Editing an antibody Fv against a bacterial DNA-binding protein

The target, a bacterial DNA-binding protein: MAECLKKADLILNGQAAREEVSDWACEYVAAHDPEVEDENVWEMLVYLSGFDLKDSPDSYLHTTEELREWMQGYK

The starting antibody: VH: EVQLVESGGGVVQPGGSLRLSCAVSGFTFSSYSMHWVRQAPGKGLDWVSLINPSGGSTYYADSVKGRFTISRDSSKNSLYLQMNSLRTEDTALYYCAKTRREKAPFGLLSLDIWGQGTMVTVSS VL: DIQMTQSPSSLSASVGDRVTITCRASQSVAYFLNWYQQKPGKAPKLLIYVVRRLQSGVPSRFSGSGSGTDFTLTISSLQPEDFATYYCQQSASHSITFGPGTKVDIK

In silico complex, binder last:
């Protein structure tokens, strides 16, 4: 969880692109699944793995406000 | 125990209106996104609408956009669907459902508790 | 909208069989894919969320796999209570969509 929150903070601070954090989350899940047993960690990784998805060509599915609110449940 | 109970279904002519209600109990209603999902007789599941926990954001399937309005009243533990300009293709059993997770973001919208549904029939 | 398809649309199987159902999305949904079971006259029941996590009370003979556009639900040894219709559902869009369903019947 701590690493997930760190990666999310990098998005919020403008220090990492959504695509960079999404790629990390996808690779982390591929490397450590099924070893990720904590439900909260798994859902956060899955959420981040799709954080770069777009709802339209010029619009992301997720907002940074959504990310900030979602992270509050883990701080 | 968690319960969702739909009501307000009936028979109506095309162009008519109905208001569906979903009474909830057994959980903190204001913490969950809520959904309407419908199923025509002998057909599959057809997502209709969702409303976020605060009621500030609403989303609709294209087939109902501009005709249906989802709302919630946390003081009454109730979810609503106002259906206007009804068409024969809106004939279905209408379920309300809640997300598994509190304040679930897009991507994590799995629906763990469903009501029994209320039947809406739109016919001439 | 993200279109979801399922294959097969129906199948007949015997108790003890391994059953595999596929779900395909018209564009990537990442891991944002859920599975539901529905028996006649009943509301849908959540089986699996986020591709592979079993909802509480769901038997371990159910499993899910996949990512992106292609997903699989597997029942390792079919039981009498598993005869139902199965739906996939994506939440990777502001417009949620379900697959058309796969009916599993007794052979």
């Amino acid at each position: 969880m701590a690493e997930c929150l760190k990666k999310a903070d990098l998005i919020l601070n403008g220090q990492a692109a959504r695509e960079e954090v999404s790629d990390w989350a996808c690779e982390y899940v591929a490397a450590h699944d099924p070893e990720v047993e904590d439900e909260n960690v798994w859902e956060m990784l899955v959420y981040l793995s799709g954080f770069d998805l777009k709802d339209s060509p010029d619009s992301y599915l997720h907002t940074t406000e959504e990310l900030r609110e979602w992270m509050q449940g883990y701080k | 125990e968690v319960q969702l109970v739909e009501s307000g279904g009936g028979v109506v002519q095309p162009g008519g209106s109905l208001r569906l209600s979903c009474a909830v109990s057994g959980f903190t209603f204001s913490s969950y996104s809520m959904h309407w999902v419908r199923q025509a007789p002998g057909k599959g599941l057809d997502w209709v609408s969702l409303i976020n926990p605060s009621g500030g954001s609403t989303y609709y399937a294209d087939s109902v956009k501009g005709r249906f309005t989802i709302s919630r009243d946390s003081s009454k533990n109730s979810l609503y669907l106002q259906m206007n300009s009804l068409r024969t293709e809106d004939t279905a059993l209408y379920y309300c459902a809640k997300t598994r997770r509190e304040k679930a973001p897009f991507g994590l919208l799995s629906l763990d508790i469903w009501g029994q549904g209320t039947m809406v029939t739109v016919s001439s | 909208d993200i279109q979801m398809t399922q294959s097969p649309s129906s199948l007949s199987a015997s108790v003890g069989d391994r059953v595999t159902i596929t779900c395909r999305a018209s564009q990537s949904v990442a891991y944002f894919l859920n599975w539901y079971q529905q028996k006649p006259g009943k509301a849908p029941k959540l089986l699996i969320y986020v591709v592979r996590r079993l909802q509480s009370g769901v038997p371990s003979r159910f499993s899910g796999s996949g990512s992106g556009t292609d997903f699989t639900l597997t029942i390792s040894s079919l039981q009498p209570e598993d005869f139902a219709t199965y739906y996939c559902q994506q939440s990777a869009s502001h417009s949620i969509t379900f697959g058309p369903g796969t009916k599993v019947d007794i052979k």

H: and L: mark the antibody's heavy and light chains, each numbered sequentially; residues without a prefix belong to the target. The site spans helices and loops, mixing acidic residues (Glu39, Glu43, Asp52) with aromatic and aliphatic ones (Trp42, Val46, Tyr47, Leu53, Leu61, Trp70). All structures and outcomes here are computed predictions about the interface, not measurements. Each round edits the baseline, the best design so far.

Round 1. What does histidine in place of L:Val29 do?

Result: The design ranks about the same, and the baseline stays. In CDR-L1, valine only grazes Leu53, and histidine merely brushes Leu53 and Cys26.

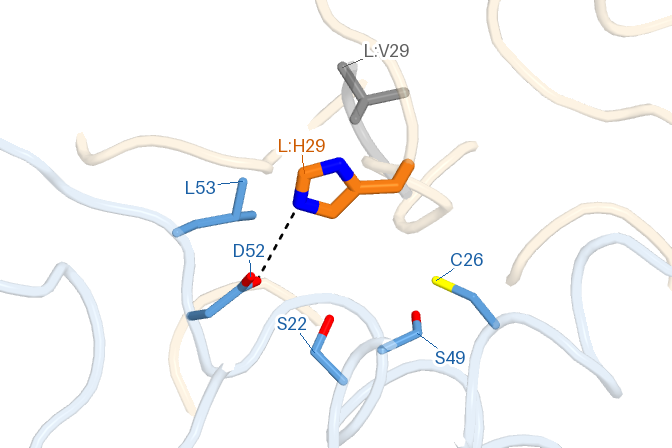
Histidine (orange) in place of L:Val29 (gray), with target residues including Cys26 and Leu53 in blue. Dashes in these pictures mark polar contacts in a single prediction; the description keeps to bonds found in a majority of the models.

Round 2. How does lysine in place of L:Arg53 fare?

Result: Predicted binding is essentially unchanged, so arginine stays. Lysine keeps this CDR-L2 position against Trp42 but loses the hydrogen bond to the Val36 backbone, which therefore seems dispensable.

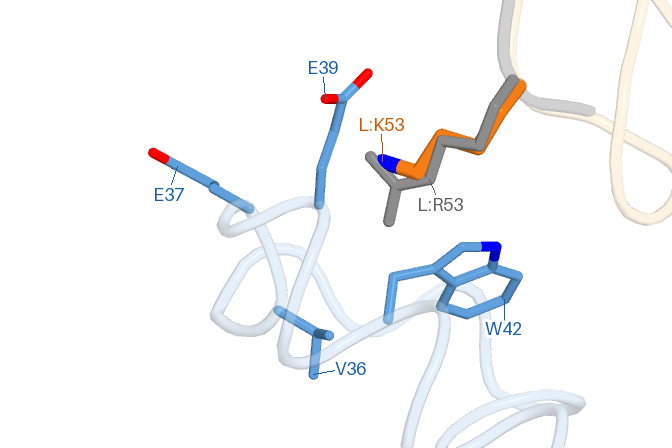
Lysine in place of L:Arg53, near Val36 and Trp42.

Round 3. What about tyrosine in place of L:Phe32?

Result: It is predicted to bind better and becomes the baseline. The CDR-L1 ring still lies against Val46, Tyr47, Gly50 and Leu53, and now reaches Leu61 and His62. Tyrosine also hydrogen-bonds to His62 and the backbones of Tyr47 and Gly50, so its hydroxyl probably satisfies polar groups bordering a hydrophobic patch.

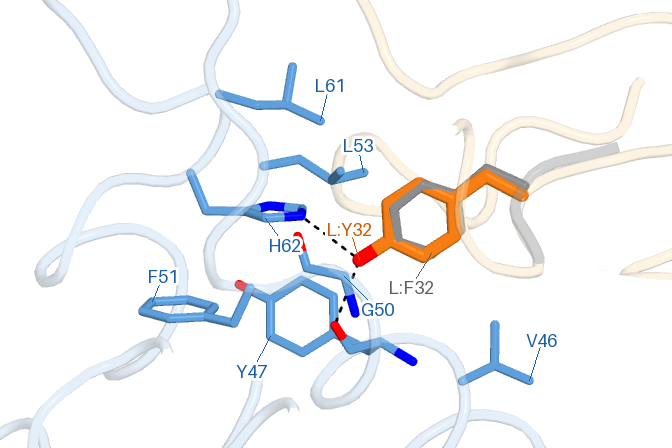
Tyrosine in place of L:Phe32, with Tyr47, Gly50 and His62.

Round 4. What follows from asparagine in place of H:Lys103 and arginine in place of L:Ala30?

Result: The pair comes out ahead in the prediction, and both are kept. Alanine in CDR-L1 scarcely reaches Ser49, Gly50 and Leu53. Arginine rests against them, forms a salt bridge with Asp52, and hydrogen-bonds to Ser22 and the Ser49 backbone. In CDR-H3, lysine and asparagine alike only skim Trp70. Arginine looks the likelier contributor, but neither edit is tested alone.

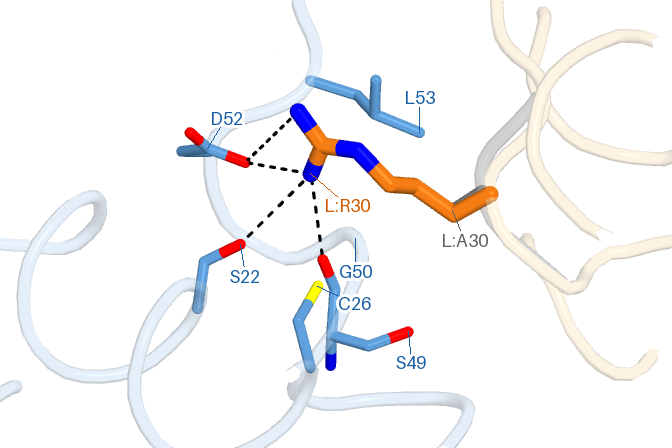
Arginine in place of L:Ala30, with Ser22, Ser49 and Asp52.

Round 5. What is the effect of aspartate in place of L:Ser91?

Result: This design ranks higher and is carried forward. Either side chain at this CDR-L3 position hardly meets Leu61, so direct contacts do not explain the gain. Elsewhere, H:Leu108 settles against Glu43 and L:Tyr31 against Ser49.

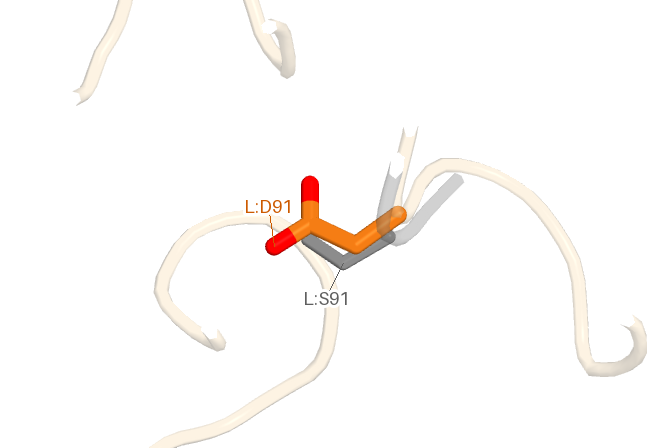
Aspartate in place of L:Ser91, with no target residue close enough to draw.

Round 6. What happens with phenylalanine in place of L:Tyr32?

Result: The reversal is predicted to weaken binding greatly, and tyrosine stays. Most ring contacts survive, but the Leu61 contact and the hydrogen bonds to His62 and the Tyr47 backbone disappear. As in round 3, the hydroxyl appears to matter.

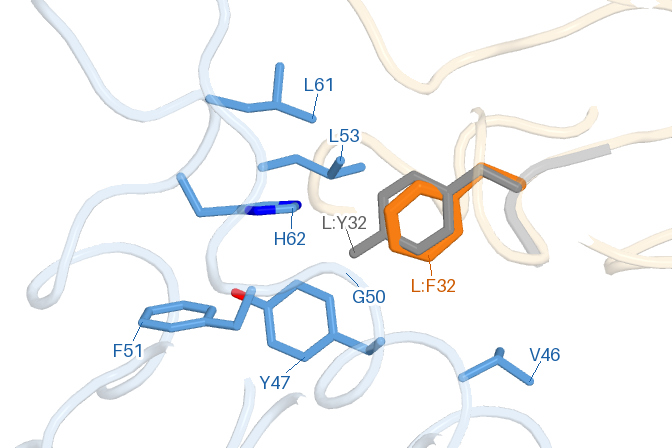
Phenylalanine in place of L:Tyr32, with Tyr47, Leu61 and His62.

Round 7. How does leucine in place of L:Arg53 compare?

Result: It comes out about level in the prediction and is not adopted. Leucine keeps the contacts with Glu39 and Trp42 but lacks arginine's backbone hydrogen bond, now to Glu37. Together with round 2, this suggests that covering Trp42 counts for more here than charge.

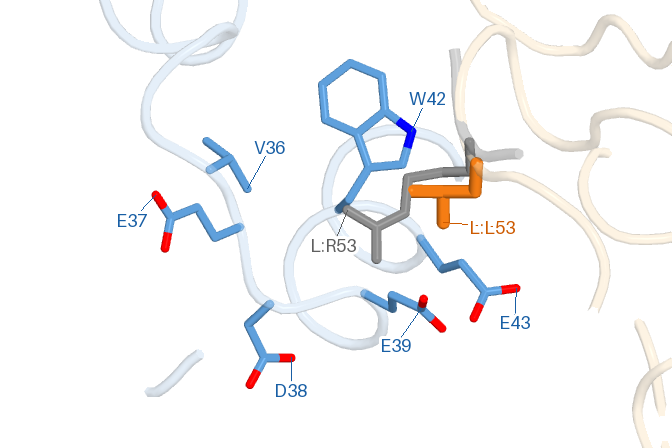
Leucine in place of L:Arg53, near Glu37, Glu39 and Trp42.

Round 8. What do alanine in place of H:Asn103 and asparagine in place of L:Tyr32 do?

Result: The pair ranks far lower and is dropped. Alanine grazes Trp70 as its predecessor does, while L:Asn32 trades tyrosine's packing and hydrogen bonds for faint contact with Val46 and Leu53. Losing tyrosine is the probable cause, though the edits are not separated.

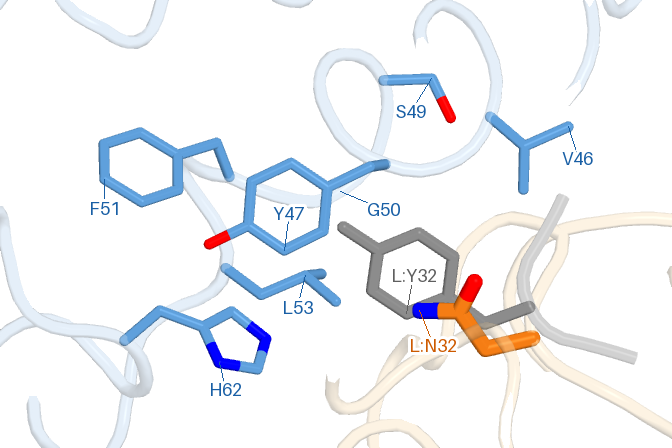
Asparagine in place of L:Tyr32, with Val46, Tyr47 and Leu53.

Round 9. What about tryptophan in place of L:Val29?

Result: It is predicted to bind worse, so valine remains. Tryptophan likewise only brushes Leu53, while nearby L:Tyr31 loses contact with Trp42 and Ser49. Since histidine is tolerated, the larger ring may be disturbing the loop.

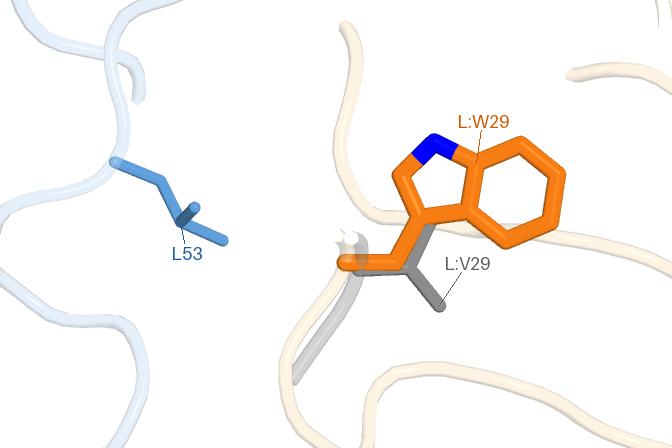
Tryptophan in place of L:Val29, beside Leu53.

Round 10. How do threonine in place of L:Ser28 and glutamine in place of L:Ala92 fare?

Result: They come out far behind in the prediction, and neither is kept. Threonine, like serine, skims Leu53. Glutamine in CDR-L3 presses against Leu53 and Leu61, which alanine hardly reaches, but H:Phe106 and L:Tyr32 both lose Leu61. Glutamine may be crowding them out, although threonine could share the blame.

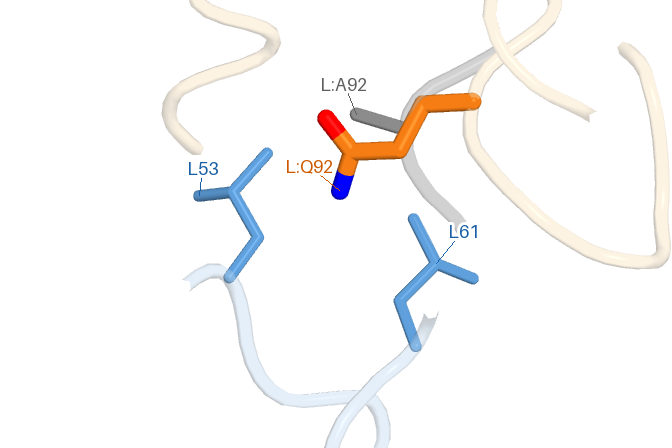
Glutamine in place of L:Ala92, with Leu53 and Leu61.

Round 11. What does valine in place of H:Arg101 do?

Result: The design is predicted to bind far more weakly and is set aside. In CDR-H3, arginine forms a salt bridge with Glu43 and hydrogen-bonds to Asn40 and Tyr74. Valine retains only the packing against Glu43 and Trp70, suggesting that the charged tip is important.

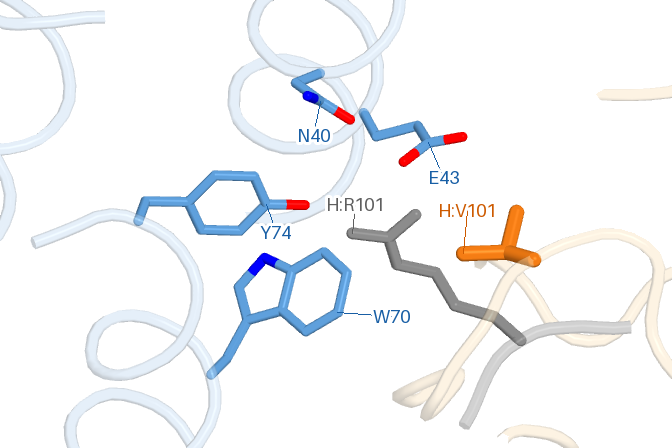
Valine in place of H:Arg101, with Asn40, Glu43, Trp70 and Tyr74.

Round 12. What follows from glycine in place of H:Pro105 and aspartate in place of H:Phe106?

Result: This pair ranks far lower, and the baseline stands. In the baseline's CDR-H3, proline sits against Tyr47, Glu66 and Trp70, and phenylalanine against Leu61. The variant cannot be placed reliably, so its contacts are unknown. Added flexibility and a charge beside hydrophobic surface are both possible causes.

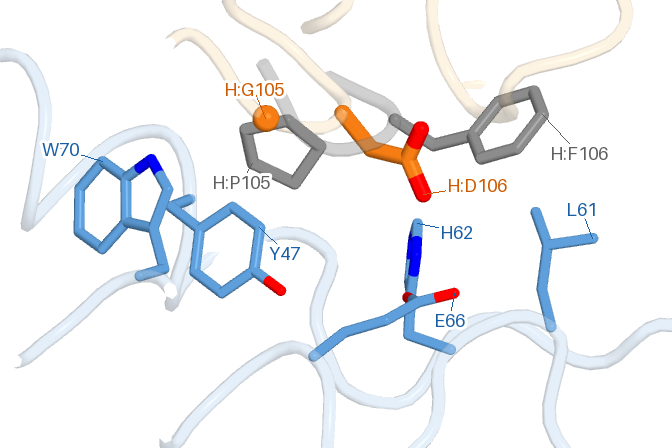
Glycine in place of H:Pro105 and aspartate in place of H:Phe106, with Tyr47, Leu61 and Trp70.

Round 13. How does leucine in place of H:Arg101 compare?

Result: Binding is predicted to be far worse, so arginine stays. Leucine touches Glu43 but gives up the salt bridge, the hydrogen bonds and the Trp70 contact. As with valine, a hydrophobic side chain apparently cannot replace that polar network.

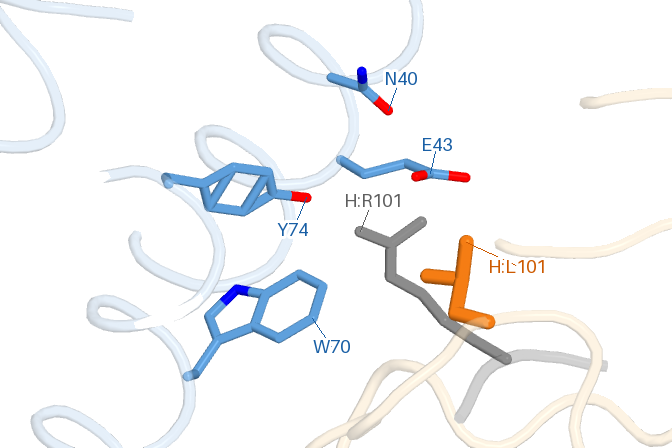
Leucine in place of H:Arg101, with Asn40, Glu43, Trp70 and Tyr74.

Round 14. What happens with valine in place of H:Gly107 and glutamine in place of L:Arg52?

Result: Together they are predicted to weaken binding sharply and are discarded. Glutamine in CDR-L2 loses arginine's salt bridge with Asp33 and hydrogen bond to the Val36 backbone, and now only grazes Trp42. Glycine just brushes Val46, whereas valine meets Tyr47 as H:Pro105 loses it. Lost charge pairing, a distorted CDR-H3, or both could be responsible.

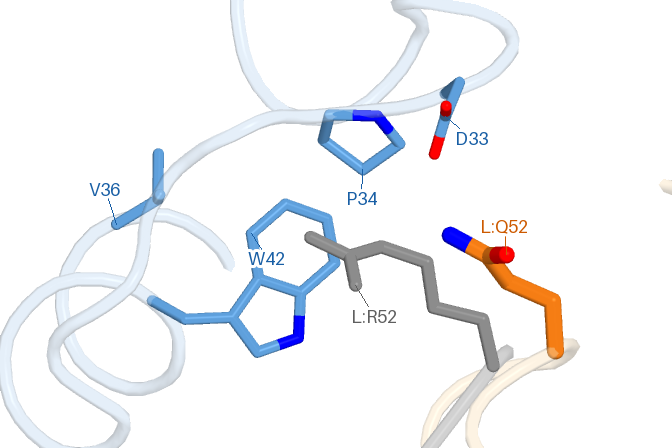
Glutamine in place of L:Arg52, with Asp33, Val36 and Trp42.

Round 15. What is the effect of serine in place of H:Leu108?

Result: It falls far behind in the prediction and is not kept. Leucine in CDR-H3 lies against Glu43 and Trp70; serine offers only a hydrogen bond to Glu43. H:Arg101 also loses Trp70, so the new bond seems a poor trade for nonpolar bulk.

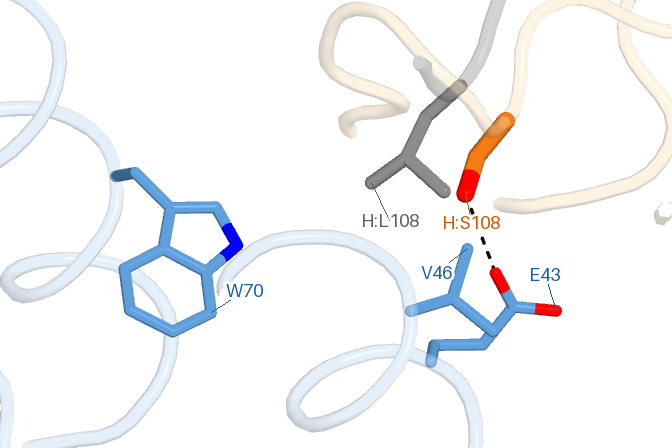
Serine in place of H:Leu108, with Glu43, Val46 and Trp70.

Round 16. What about threonine in place of H:Leu108?

Result: It ranks far lower, and leucine remains. Threonine keeps Trp70 but not Glu43. As with serine, H:Arg101, H:Pro105 and H:Phe106 lose Trp70, Glu66 and Leu61 respectively, although H:Phe106 finds other partners. Leucine may help position the whole loop.

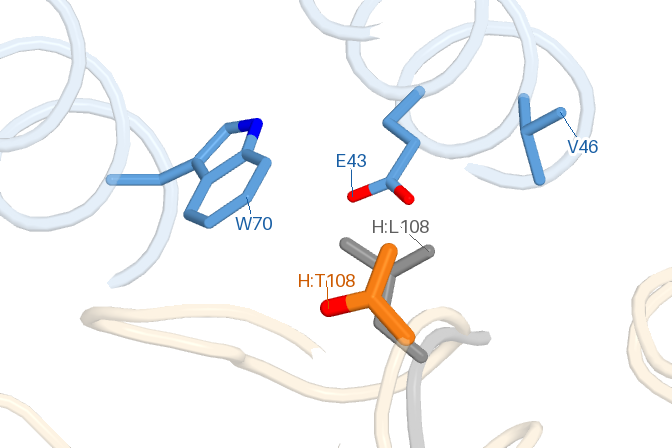
Threonine in place of H:Leu108, with Glu43, Val46 and Trp70.

The best design is the baseline from round 5, carrying H:Asn103, L:Arg30, L:Tyr32 and L:Asp91. It is predicted to bind far more tightly than the start, and its interface is modelled with confidence.

Its sequence: VH: EVQLVESGGGVVQPGGSLRLSCAVSGFTFSSYSMHWVRQAPGKGLDWVSLINPSGGSTYYADSVKGRFTISRDSSKNSLYLQMNSLRTEDTALYYCAKTRRENAPFGLLSLDIWGQGTMVTVSS VL: DIQMTQSPSSLSASVGDRVTITCRASQSVRYYLNWYQQKPGKAPKLLIYVVRRLQSGVPSRFSGSGSGTDFTLTISSLQPEDFATYYCQQDASHSITFGPGTKVDIK

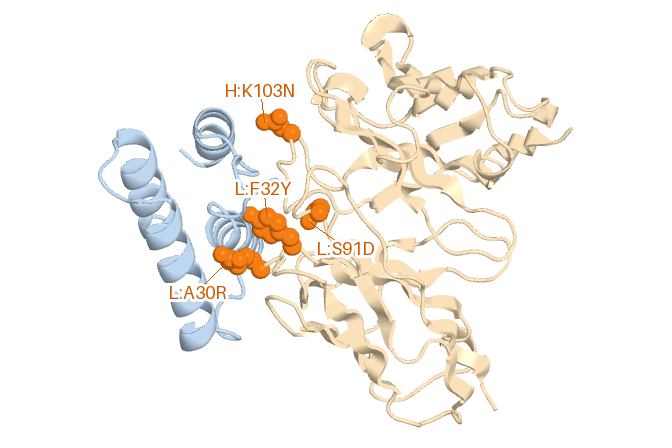
The final complex, with the target pale blue, the antibody pale orange and the changed side chains as orange spheres.

Against this target, the predictions favor a ring with a hydroxyl at L:Tyr32, covering Val46 and Leu53 while bonding to His62. They favor the long, positive H:Arg101 at Glu43 and the nonpolar bulk of H:Leu108 at Trp70. Paired edits give less certain support to L:Arg30 and L:Arg52 opposite Asp52 and Asp33, and to the rings of H:Pro105 and H:Phe106. L:Asp91 is preferred to serine for unclear reasons, while L:Arg53 can give way to lysine or leucine.

The predictions disfavor aliphatic replacements for H:Arg101, small polar ones for H:Leu108, losing the hydroxyl of L:Tyr32, and very large side chains at L:Val29. Enlarging L:Ala92 or H:Gly107 may also be costly, since their new contacts come as neighbours lose existing ones.